# Side-chain swaps in a minibinder against a Reichenbachiella HPt domain

A phenylalanine on one helix marks the binding site of this HPt domain-containing protein from Reichenbachiella, and both helices of a 72-residue minibinder meet over its ring. All structures and binding outcomes described here are computational predictions, and none comes from an assay.

Target sequence: MINFNYLNEVFSGDAQLIDDVLDIYISEYPEFEARFANCMARREMEEISKMAHKWQFTAKVLGLVELKNDLIQLQDYANLTFHETDQLTTKVLGQVKEAFGQLLTHRTAS

Starting binder: MIEEIEKKLKAYKELAALLEDELEYLEDMAKNGDEDPFKDTNERLIKILRRLLKKIRRKIKILEKELKKIKQ

Here is the predicted structure of the unmutated complex.
Amino acid sequence: MINFNYLNEVFSGDAQLIDDVLDIYISEYPEFEARFANCMARREMEEISKMAHKWQFTAKVLGLVELKNDLIQLQDYANLTFHETDQLTTKVLGQVKEAFGQLLTHRTAS
Amino acid sequence: MIEEIEKKLKAYKELAALLEDELEYLEDMAKNGDEDPFKDTNERLIKILRRLLKKIRRKIKILEKELKKIKQ
């Protein structure tokens, strides 16, 4: 669940900066999902790691602590078994998709 | 109280460091060419994060001044 109270504290109550940042994340998601899923299918773990790094900051700003920690762990995939990597990658994509759904709901309700 | 101000100051300094790291990352990505599908949104994010970092640095300065006055 996105922490909108935390997001507001990070941006010091600047609604315009918040709107601009959320619009960026919403606009990036379709390309992120497509690339992440394609890299998953091809097992391109270095590219997965780069994409995880890209969303690590996003997860931090949105207060998504579990997703942030999973993204950090995924970047250290060399210390994971093949099965653990596959499970974590699948989990991360699901969490990012859920976060995107929450962003769309928030934007529509505004 | 002093403890509340110190907690906020620590949090803002951590956020500033996070923003500085992310800005360095994004600026490096901008150097890597036109084939990045996130180029346009990264450039927009750089501008937004620079504005945010400036605001956070101002808050840090204000809190540091306030803390110095209270401890004097």
């Amino acid at each position: 669940m996105i922490n909108f109270n935390y997001l507001n504290e990070v941006f010091s109550g600047d609604a315009q900066l918040i709107d601009d940042v959320l619009d960026i994340y919403i606009s990036e998601y379709p390309e992120f999902e497509a690339r992440f899923a394609n890299c998953m299918a091809r097992r391109e773990m270095e590219e997965i790691s780069k994409m995880a790094h890209k969303w690590q900051f996003t997860a931090k700003v949105l207060g998504l602590v579990e997703l942030k920690n999973d993204l950090i762990q995924l970047q250290d995939y060399a210390n994971l078994t093949f099965h653990e990597t596959d499970q974590l990658t699948t989990k991360v994509l699901g969490q990012v998709k859920e976060a995107f759904g929450q962003l769309l709901t928030h934007r529509t309700a505004s | 109280m002093i403890e509340e101000i110190e907690k906020k100051l620590k949090a803002y300094k951590e956020l500033a460091a996070l923003l500085e790291d992310e800005l360095e990352y994004l600026e490096d990505m901008a150097k890597n060419g036109d084939e990045d599908p996130f180029k346009d949104t990264n450039e927009r994010l750089i501008k937004i994060l620079r504005r945010l970092l400036k605001k956070i640095r101002r808050k840090i300065k204000i809190l540091e001044k306030e803390l110095k006055k209270i401890k004097q």

That ring is target Phe57, initially contacted by binder Leu18, Leu19 and Glu22 on helix 1 and Leu49 on helix 2. Binder helix 2 also runs along target Leu17, Asp20 and Ile24, while binder Phe38, in the connecting loop, lies near target Phe32. Each variant is made from, and compared with, the best design so far, called the parent. Swapped residues always belong to the binder.

## 1. Leu45 to Met and Leu49 to Phe

With Leu45 to Met and Leu49 to Phe, the binder is predicted to be far looser than the parent. The two helix 2 leucines rest on target Ile24 and Phe57, respectively. The variant yields no reliable pose, so neither swap can be singled out.

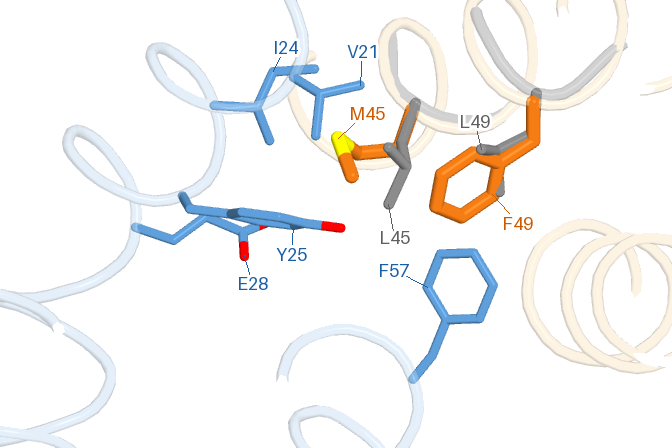
Leu45 to Met and Leu49 to Phe, overlaid on the parent's pose near target Ile24 and Phe57, with old side chains gray, new ones orange and target residues blue. In every panel, a dashed line is a polar contact in that particular model; the description keeps to bonds found in a majority of the models.

## 2. Leu49 to Tyr

Once Leu49 to Tyr is introduced, the modelled binder holds the target more tightly. Tyrosine keeps the contact with target Phe57 and adds a hydrogen bond to target Tyr25, which plausibly explains the gain. Elsewhere, binder Tyr12 gains a hydrogen bond to target Glu9, and binder Leu15 reaches target Lys60. This variant becomes the parent.

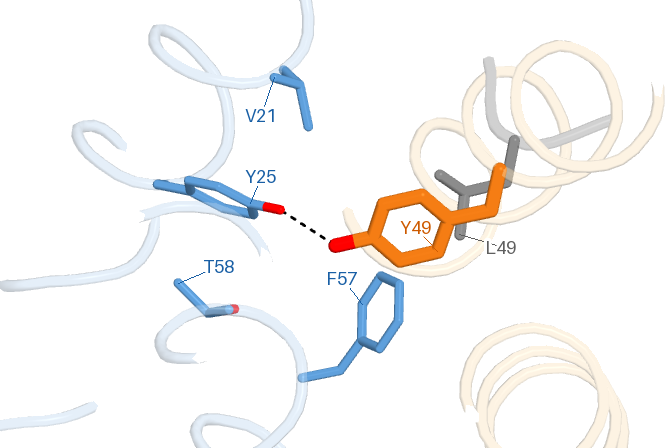
Leu49 to Tyr, with target Val21, Tyr25, Phe57 and Thr58.

## 3. Arg44 to Met and Leu45 to Glu

For predicted binding, Arg44 to Met with Leu45 to Glu is strongly detrimental. Both helix 2 positions still touch target Ile24, but position 45 loses target Tyr25. Glu45 forms a salt bridge with target Lys54 while sitting close to target Glu28. Charge repulsion and lost nonpolar packing may outweigh the bridge, although Met44 could also contribute.

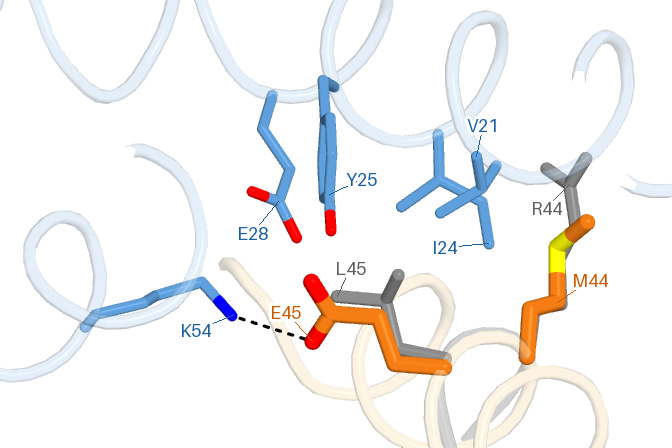
Arg44 to Met and Leu45 to Glu, with target Ile24, Tyr25, Glu28 and Lys54.

## 4. Phe38 to Trp and Tyr49 to Val

The binder with Phe38 to Trp and Tyr49 to Val is predicted to underperform the parent by a wide margin. Phe38 nestles among target Glu28, Glu31, Phe32 and Lys54, whereas the bulkier tryptophan meets only target Glu31 and Arg35. Val49 gives up target Tyr25 and Phe57 and merely grazes Ile24. The pose shifts, and either swap could be responsible.

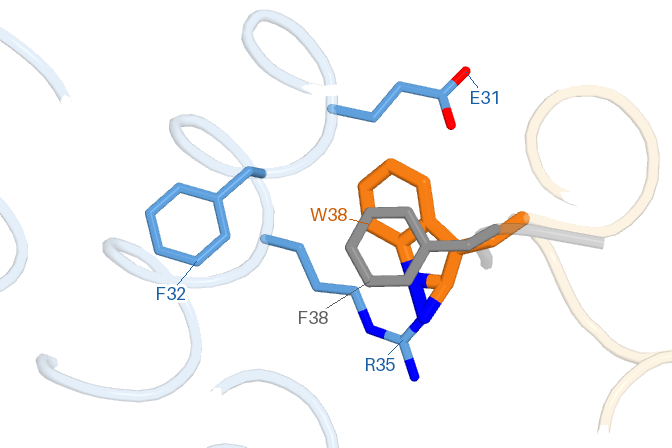
Phe38 to Trp, with the parent overlaid on the new pose near target Glu31, Phe32 and Arg35.

## 5. Ile48 to Gly

Ile48 to Gly gives a binder computed to be looser than the parent. On helix 2, the isoleucine covers target Leu17, Asp20 and Val21. Glycine only brushes target Ile24, and the pose moves. Removing the side chain probably leaves this largely nonpolar patch unfilled, and glycine may also weaken the helix.

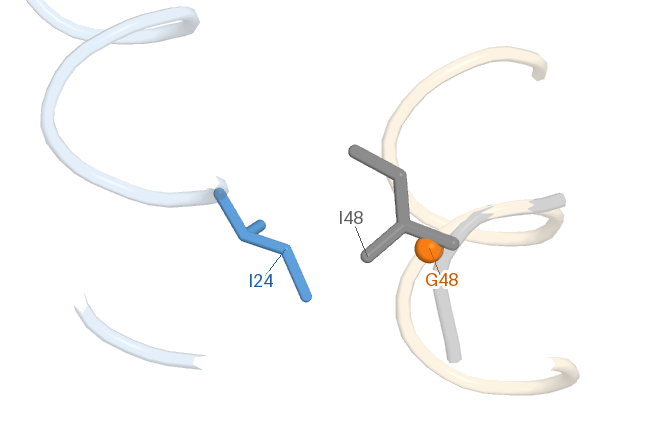
Ile48 to Gly, with the parent overlaid on the new pose near target Ile24.

## 6. Lys59 to Glu

After Lys59 to Glu, the binder is expected to bind much as before. The helix 2 lysine hydrogen-bonds to target Ser12 and the backbone of target Glu9, while glutamate makes no lasting contact. These peripheral bonds appear to add little, and the parent is retained.

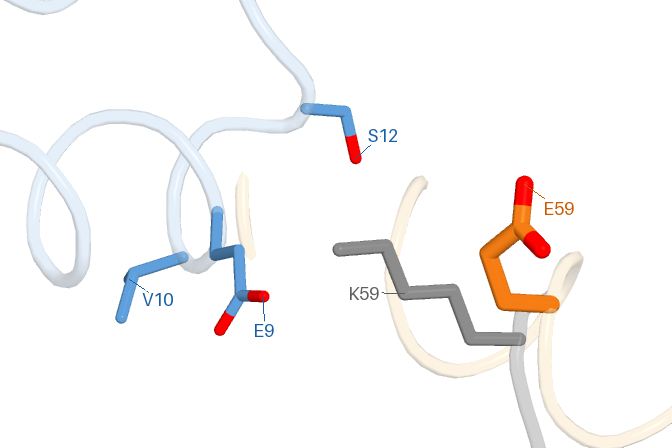
Lys59 to Glu, with target Glu9, Val10 and Ser12.

## 7. Tyr12 to Thr and Ile48 to Val

For predicted binding, Tyr12 to Thr with Ile48 to Val is beneficial. Thr12, on helix 1, drops the hydrogen bond to target Glu9 and has no stable target contact. Val48 stays on target Leu17 and Val21 but leaves Asp20. Unlike glycine, valine may be just large enough for the nonpolar patch, but the contacts do not establish which swap helps. Both are carried into the new parent.

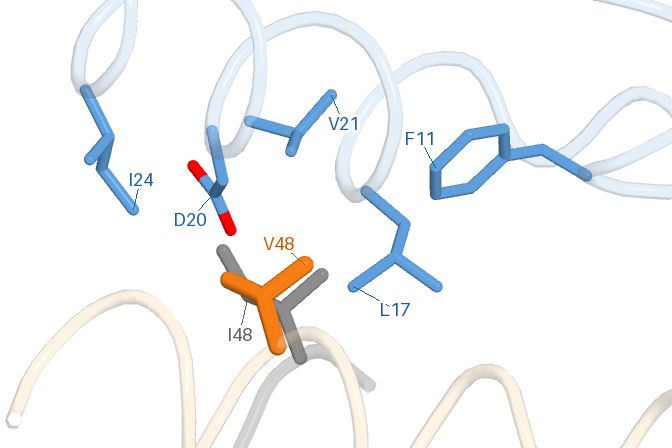
Ile48 to Val, with target Leu17, Asp20 and Val21.

## 8. Pro37 to Val and Lys55 to Leu

The binder with Pro37 to Val and Lys55 to Leu roughly matches the parent in predicted binding. In the loop, Val37 keeps target Glu31 but loses Arg35. On helix 2, Leu55 forfeits a salt bridge to target Asp14 and only skims target Phe11, Asp14 and Leu17. New polar contacts, binder Arg44 to target Ser27 and binder Arg51 to target Asp20, may compensate. Neither swap is kept.

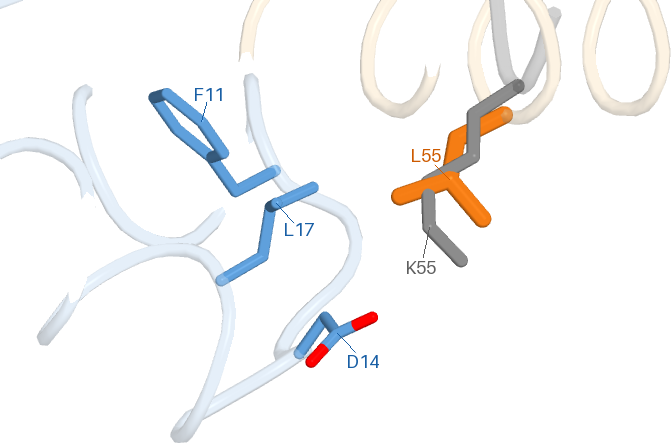
Lys55 to Leu, with target Phe11, Asp14 and Leu17.

## 9. Leu18 to Ala and Leu19 to Met

Leu18 to Ala with Leu19 to Met makes a looser modelled binder than the parent. On helix 1, Ala18 retains target Lys60 but no longer reaches Phe57, while Met19 stays on that ring. Binder Leu15 also loses target Phe57. Thinner nonpolar cover over the ring is a likely cause, though the swaps are not separated.

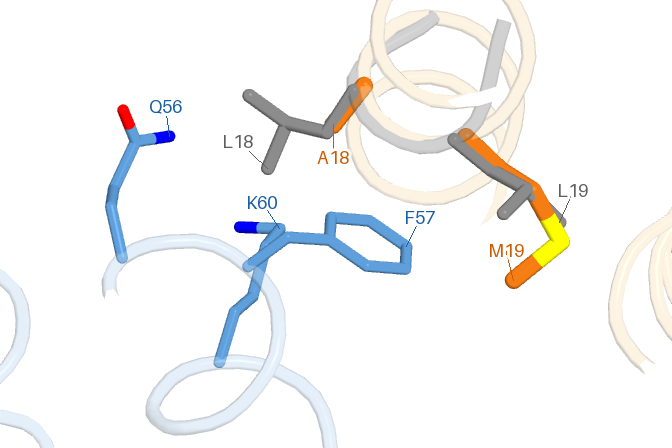
Leu18 to Ala and Leu19 to Met, with target Gln56, Phe57 and Lys60.

## 10. Leu15 to Lys and Pro37 to Val

With Leu15 to Lys and Pro37 to Val in place, the binder is predicted to bind more loosely. Leu15, on helix 1, lies against target Val10, Phe57 and Lys60, and lysine holds none of them. Val37 preserves the contacts with target Glu31 and Arg35 and is tolerated in variant 8. Suspicion therefore falls on Lys15, whose charge suits neither the nonpolar surface nor target Lys60.

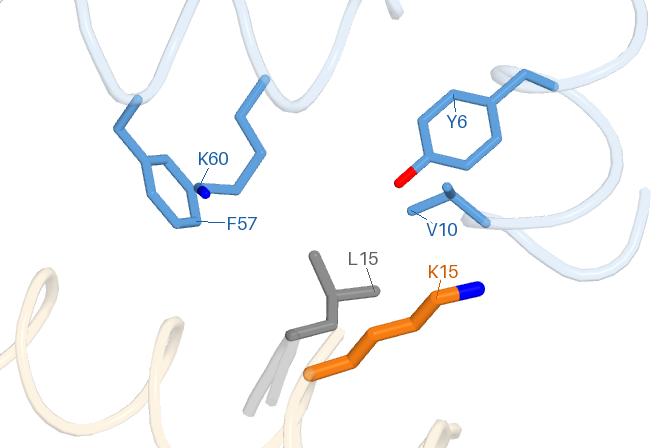
Leu15 to Lys, with target Val10, Phe57 and Lys60.

## 11. Phe38 to Asp and Tyr49 to Met

Phe38 to Asp with Tyr49 to Met is highly detrimental to computed binding. No dependable pose emerges. In the parent's pose, aspartate would replace a ring beside target Phe32 and Met51 with a negative charge near target Glu28 and Glu31. Methionine lacks the hydroxyl that bonds to target Tyr25. Either change could account for the loss.

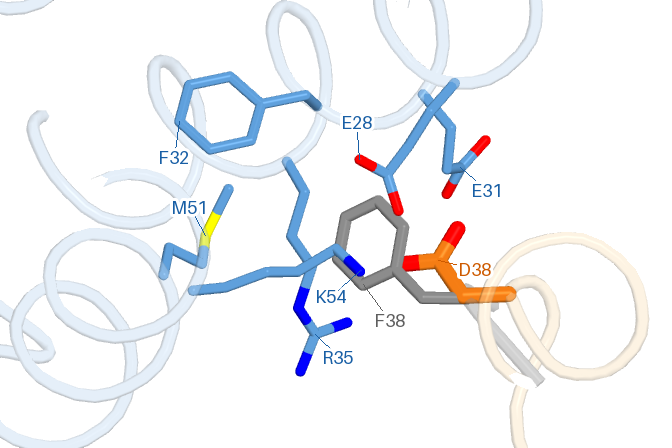
Phe38 to Asp, overlaid on the parent's pose among target Glu28, Glu31, Phe32, Arg35, Met51 and Lys54.

## 12. Glu22 to Ala

The binder with Glu22 to Ala is predicted to fall far short of the parent. Both side chains touch target Phe57, so the direct contact explains little. However, binder Leu15 and Leu19 both lose that ring, and Leu15 also loses target Lys60. The longer glutamate may help seat helix 1 over this surface.

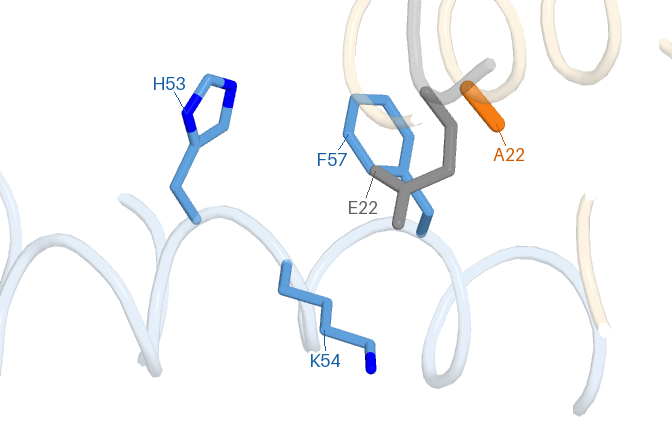
Glu22 to Ala, with target His53, Lys54 and Phe57.

## 13. Lys55 to Leu

Lys55 to Leu alone gives a binder predicted to be about as tight as the parent. As in variant 8, the salt bridge to target Asp14 gives way to glancing contacts with target Phe11, Asp14 and Leu17. No compensating bonds appear this time, suggesting that the bridge is dispensable. The parent stays.

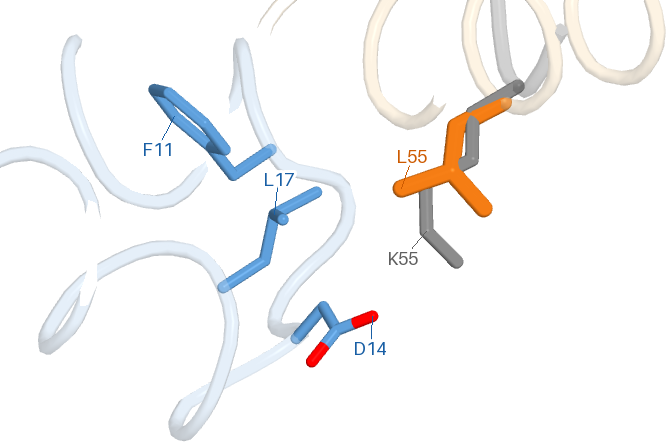
Lys55 to Leu, with target Phe11, Asp14 and Leu17.

## 14. Val48 to Gln and Arg51 to Lys

Once Val48 to Gln and Arg51 to Lys are made, the modelled binder binds much more loosely. Gln48 leaves target Leu17 and Val21 for Ile24, and Lys51 loses the arginine's contact with target Leu17. The pose shifts, as it does with Gly48. This fits a preference for a branched nonpolar residue at 48, though Lys51 may share the blame.

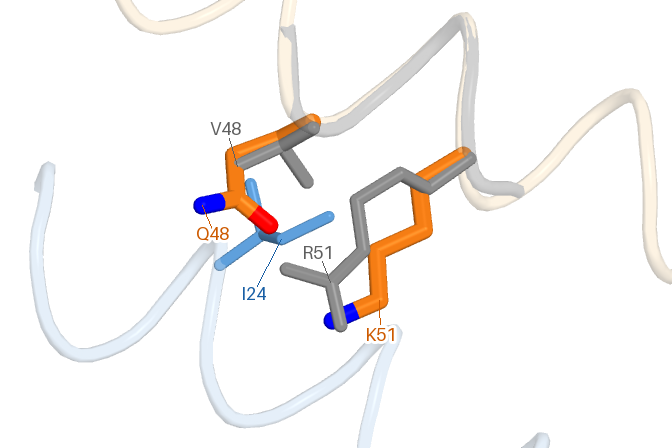
Val48 to Gln and Arg51 to Lys, with the parent overlaid on the new pose near target Ile24.

## 15. Tyr25 to His and Arg44 to His

For expected binding, Tyr25 to His with Arg44 to His is severely detrimental. Binder Tyr25, on helix 1, lies on target His53 and hydrogen-bonds to the backbone of target Lys50. The shorter histidine still lies on His53 but bonds to it instead. His44 keeps target Ile24. Binder Leu15 and Leu18 both lose target Phe57, suggesting a less well seated helix 1, though neither swap is isolated.

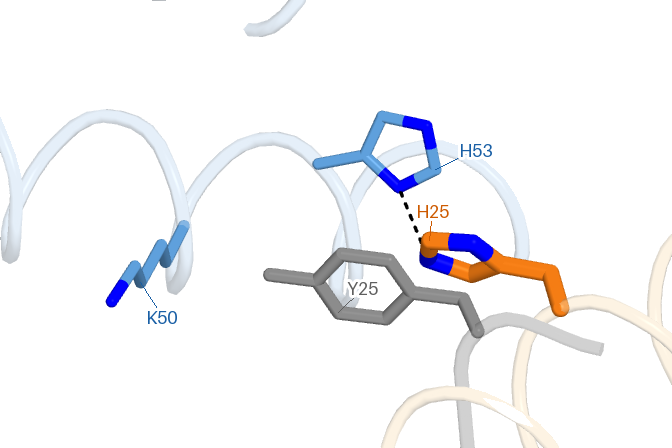
Tyr25 to His, with target Lys50 and His53.

## 16. Ile2 to Leu

The binder with Ile2 to Leu is computed to be about level with the parent. Neither residue, at the start of helix 1, makes a persistent target contact, so little change is unsurprising. The swap is not retained.

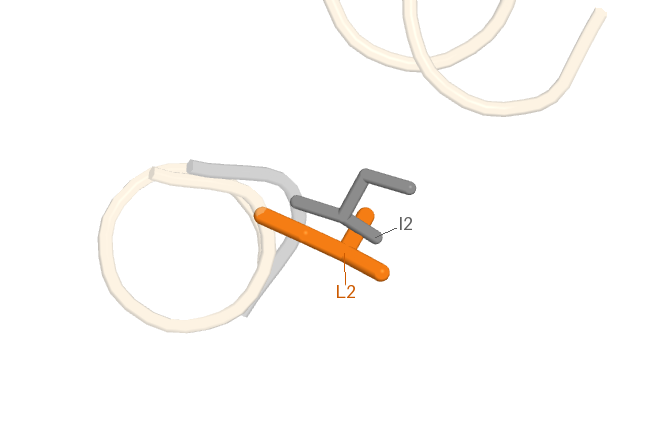
Ile2 to Leu, with no target residue near enough to be drawn.

## 17. Leu15 to Met and Thr41 to Glu

Leu15 to Met with Thr41 to Glu produces a far looser predicted binder. In a shifted pose, Met15 keeps target Val10 but trades Phe57 and Lys60 for target Tyr6, Phe11 and Val61. Thr41, on helix 2, touches target Ile24 and hydrogen-bonds to Glu28, whereas Glu41 faces the like charges of target Glu28 and Glu31. Repulsion is a plausible cause, but Met15 cannot be cleared.

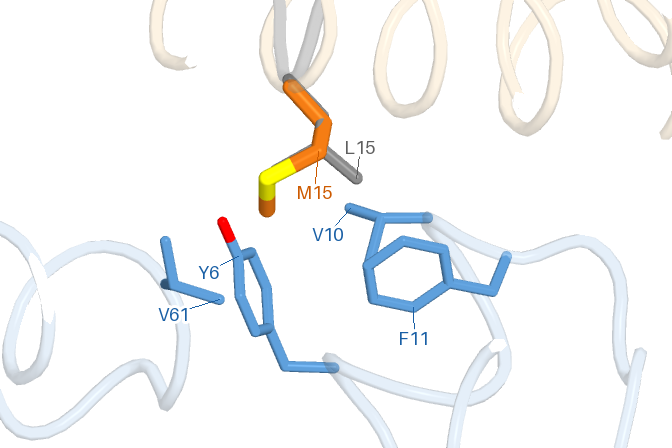
Leu15 to Met, with the parent overlaid on the new pose near target Tyr6, Val10, Phe11 and Val61.

## 18. Arg44 to Glu and Lys55 to Leu

After Arg44 to Glu and Lys55 to Leu, the binder is expected to bind far more loosely. Glu44 leaves target Ile24 for a salt bridge with target Lys54, and Leu55 moves from target Asp14 and Leu17 to Asp20. Binder Phe38 loses target Met51, and binder Thr41 loses target Ile24. Since Leu55 alone is neutral, Glu44 is the likely cause, perhaps because it draws helix 2 out of position.

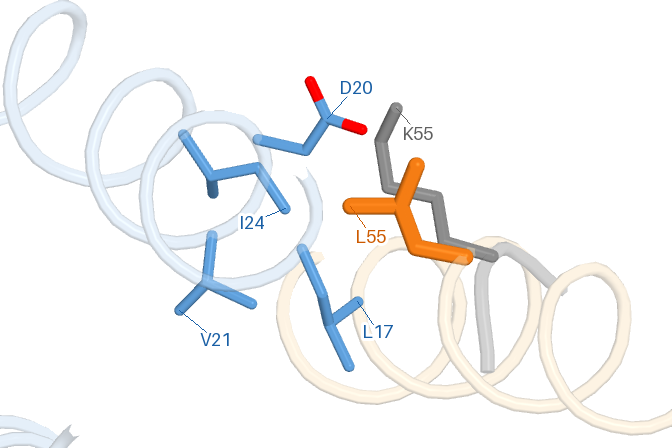
Lys55 to Leu, with the parent overlaid on the new pose near target Leu17, Asp20, Val21 and Ile24.

## What the target wants from a binder

The best design is variant 7, which carries Tyr12 to Thr, Ile48 to Val and Leu49 to Tyr. It is predicted to bind far better than the starting binder, with a confidently modelled interface.

Final binder: MIEEIEKKLKATKELAALLEDELEYLEDMAKNGDEDPFKDTNERLIKVYRRLLKKIRRKIKILEKELKKIKQ

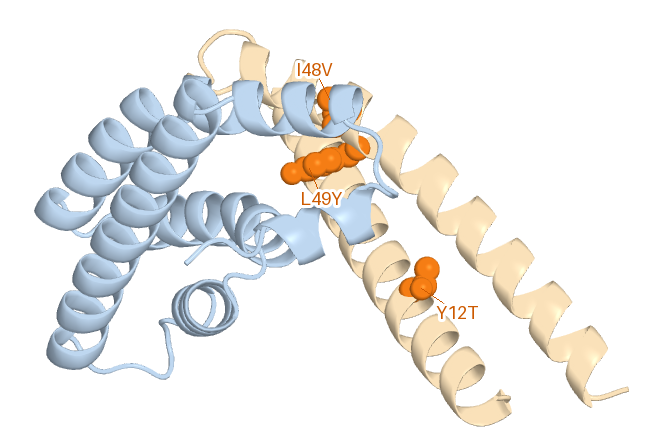
The final complex, with the target pale blue, the binder pale orange and side chains that differ from the start as orange spheres.

The predictions favor close packing around target Phe57, supplied by binder Leu15, Leu18, Leu19, Glu22 and Tyr49. The clearest evidence, from single swaps, supports tyrosine at 49, which also bonds to target Tyr25, glutamate over alanine at 22, and a branched nonpolar side chain at 48 against target Leu17 and Val21.

Paired swaps give weaker support for keeping binder Phe38 beside target Phe32 and Met51, binder Tyr25 on target His53, and binder Thr41, Arg44 and Leu45 along target Ile24. Binder positions 2, 37, 55 and 59 tolerate the swaps tried.

The predictions disfavor shrinking the side chains that cover target Phe57 or placing lysine at binder position 15. They also disfavor acidic residues at binder positions 38, 41, 44 and 45, which face the acidic stretch around target Glu28. Every variant carrying one is predicted to bind far worse, even when it gains a salt bridge to target Lys54.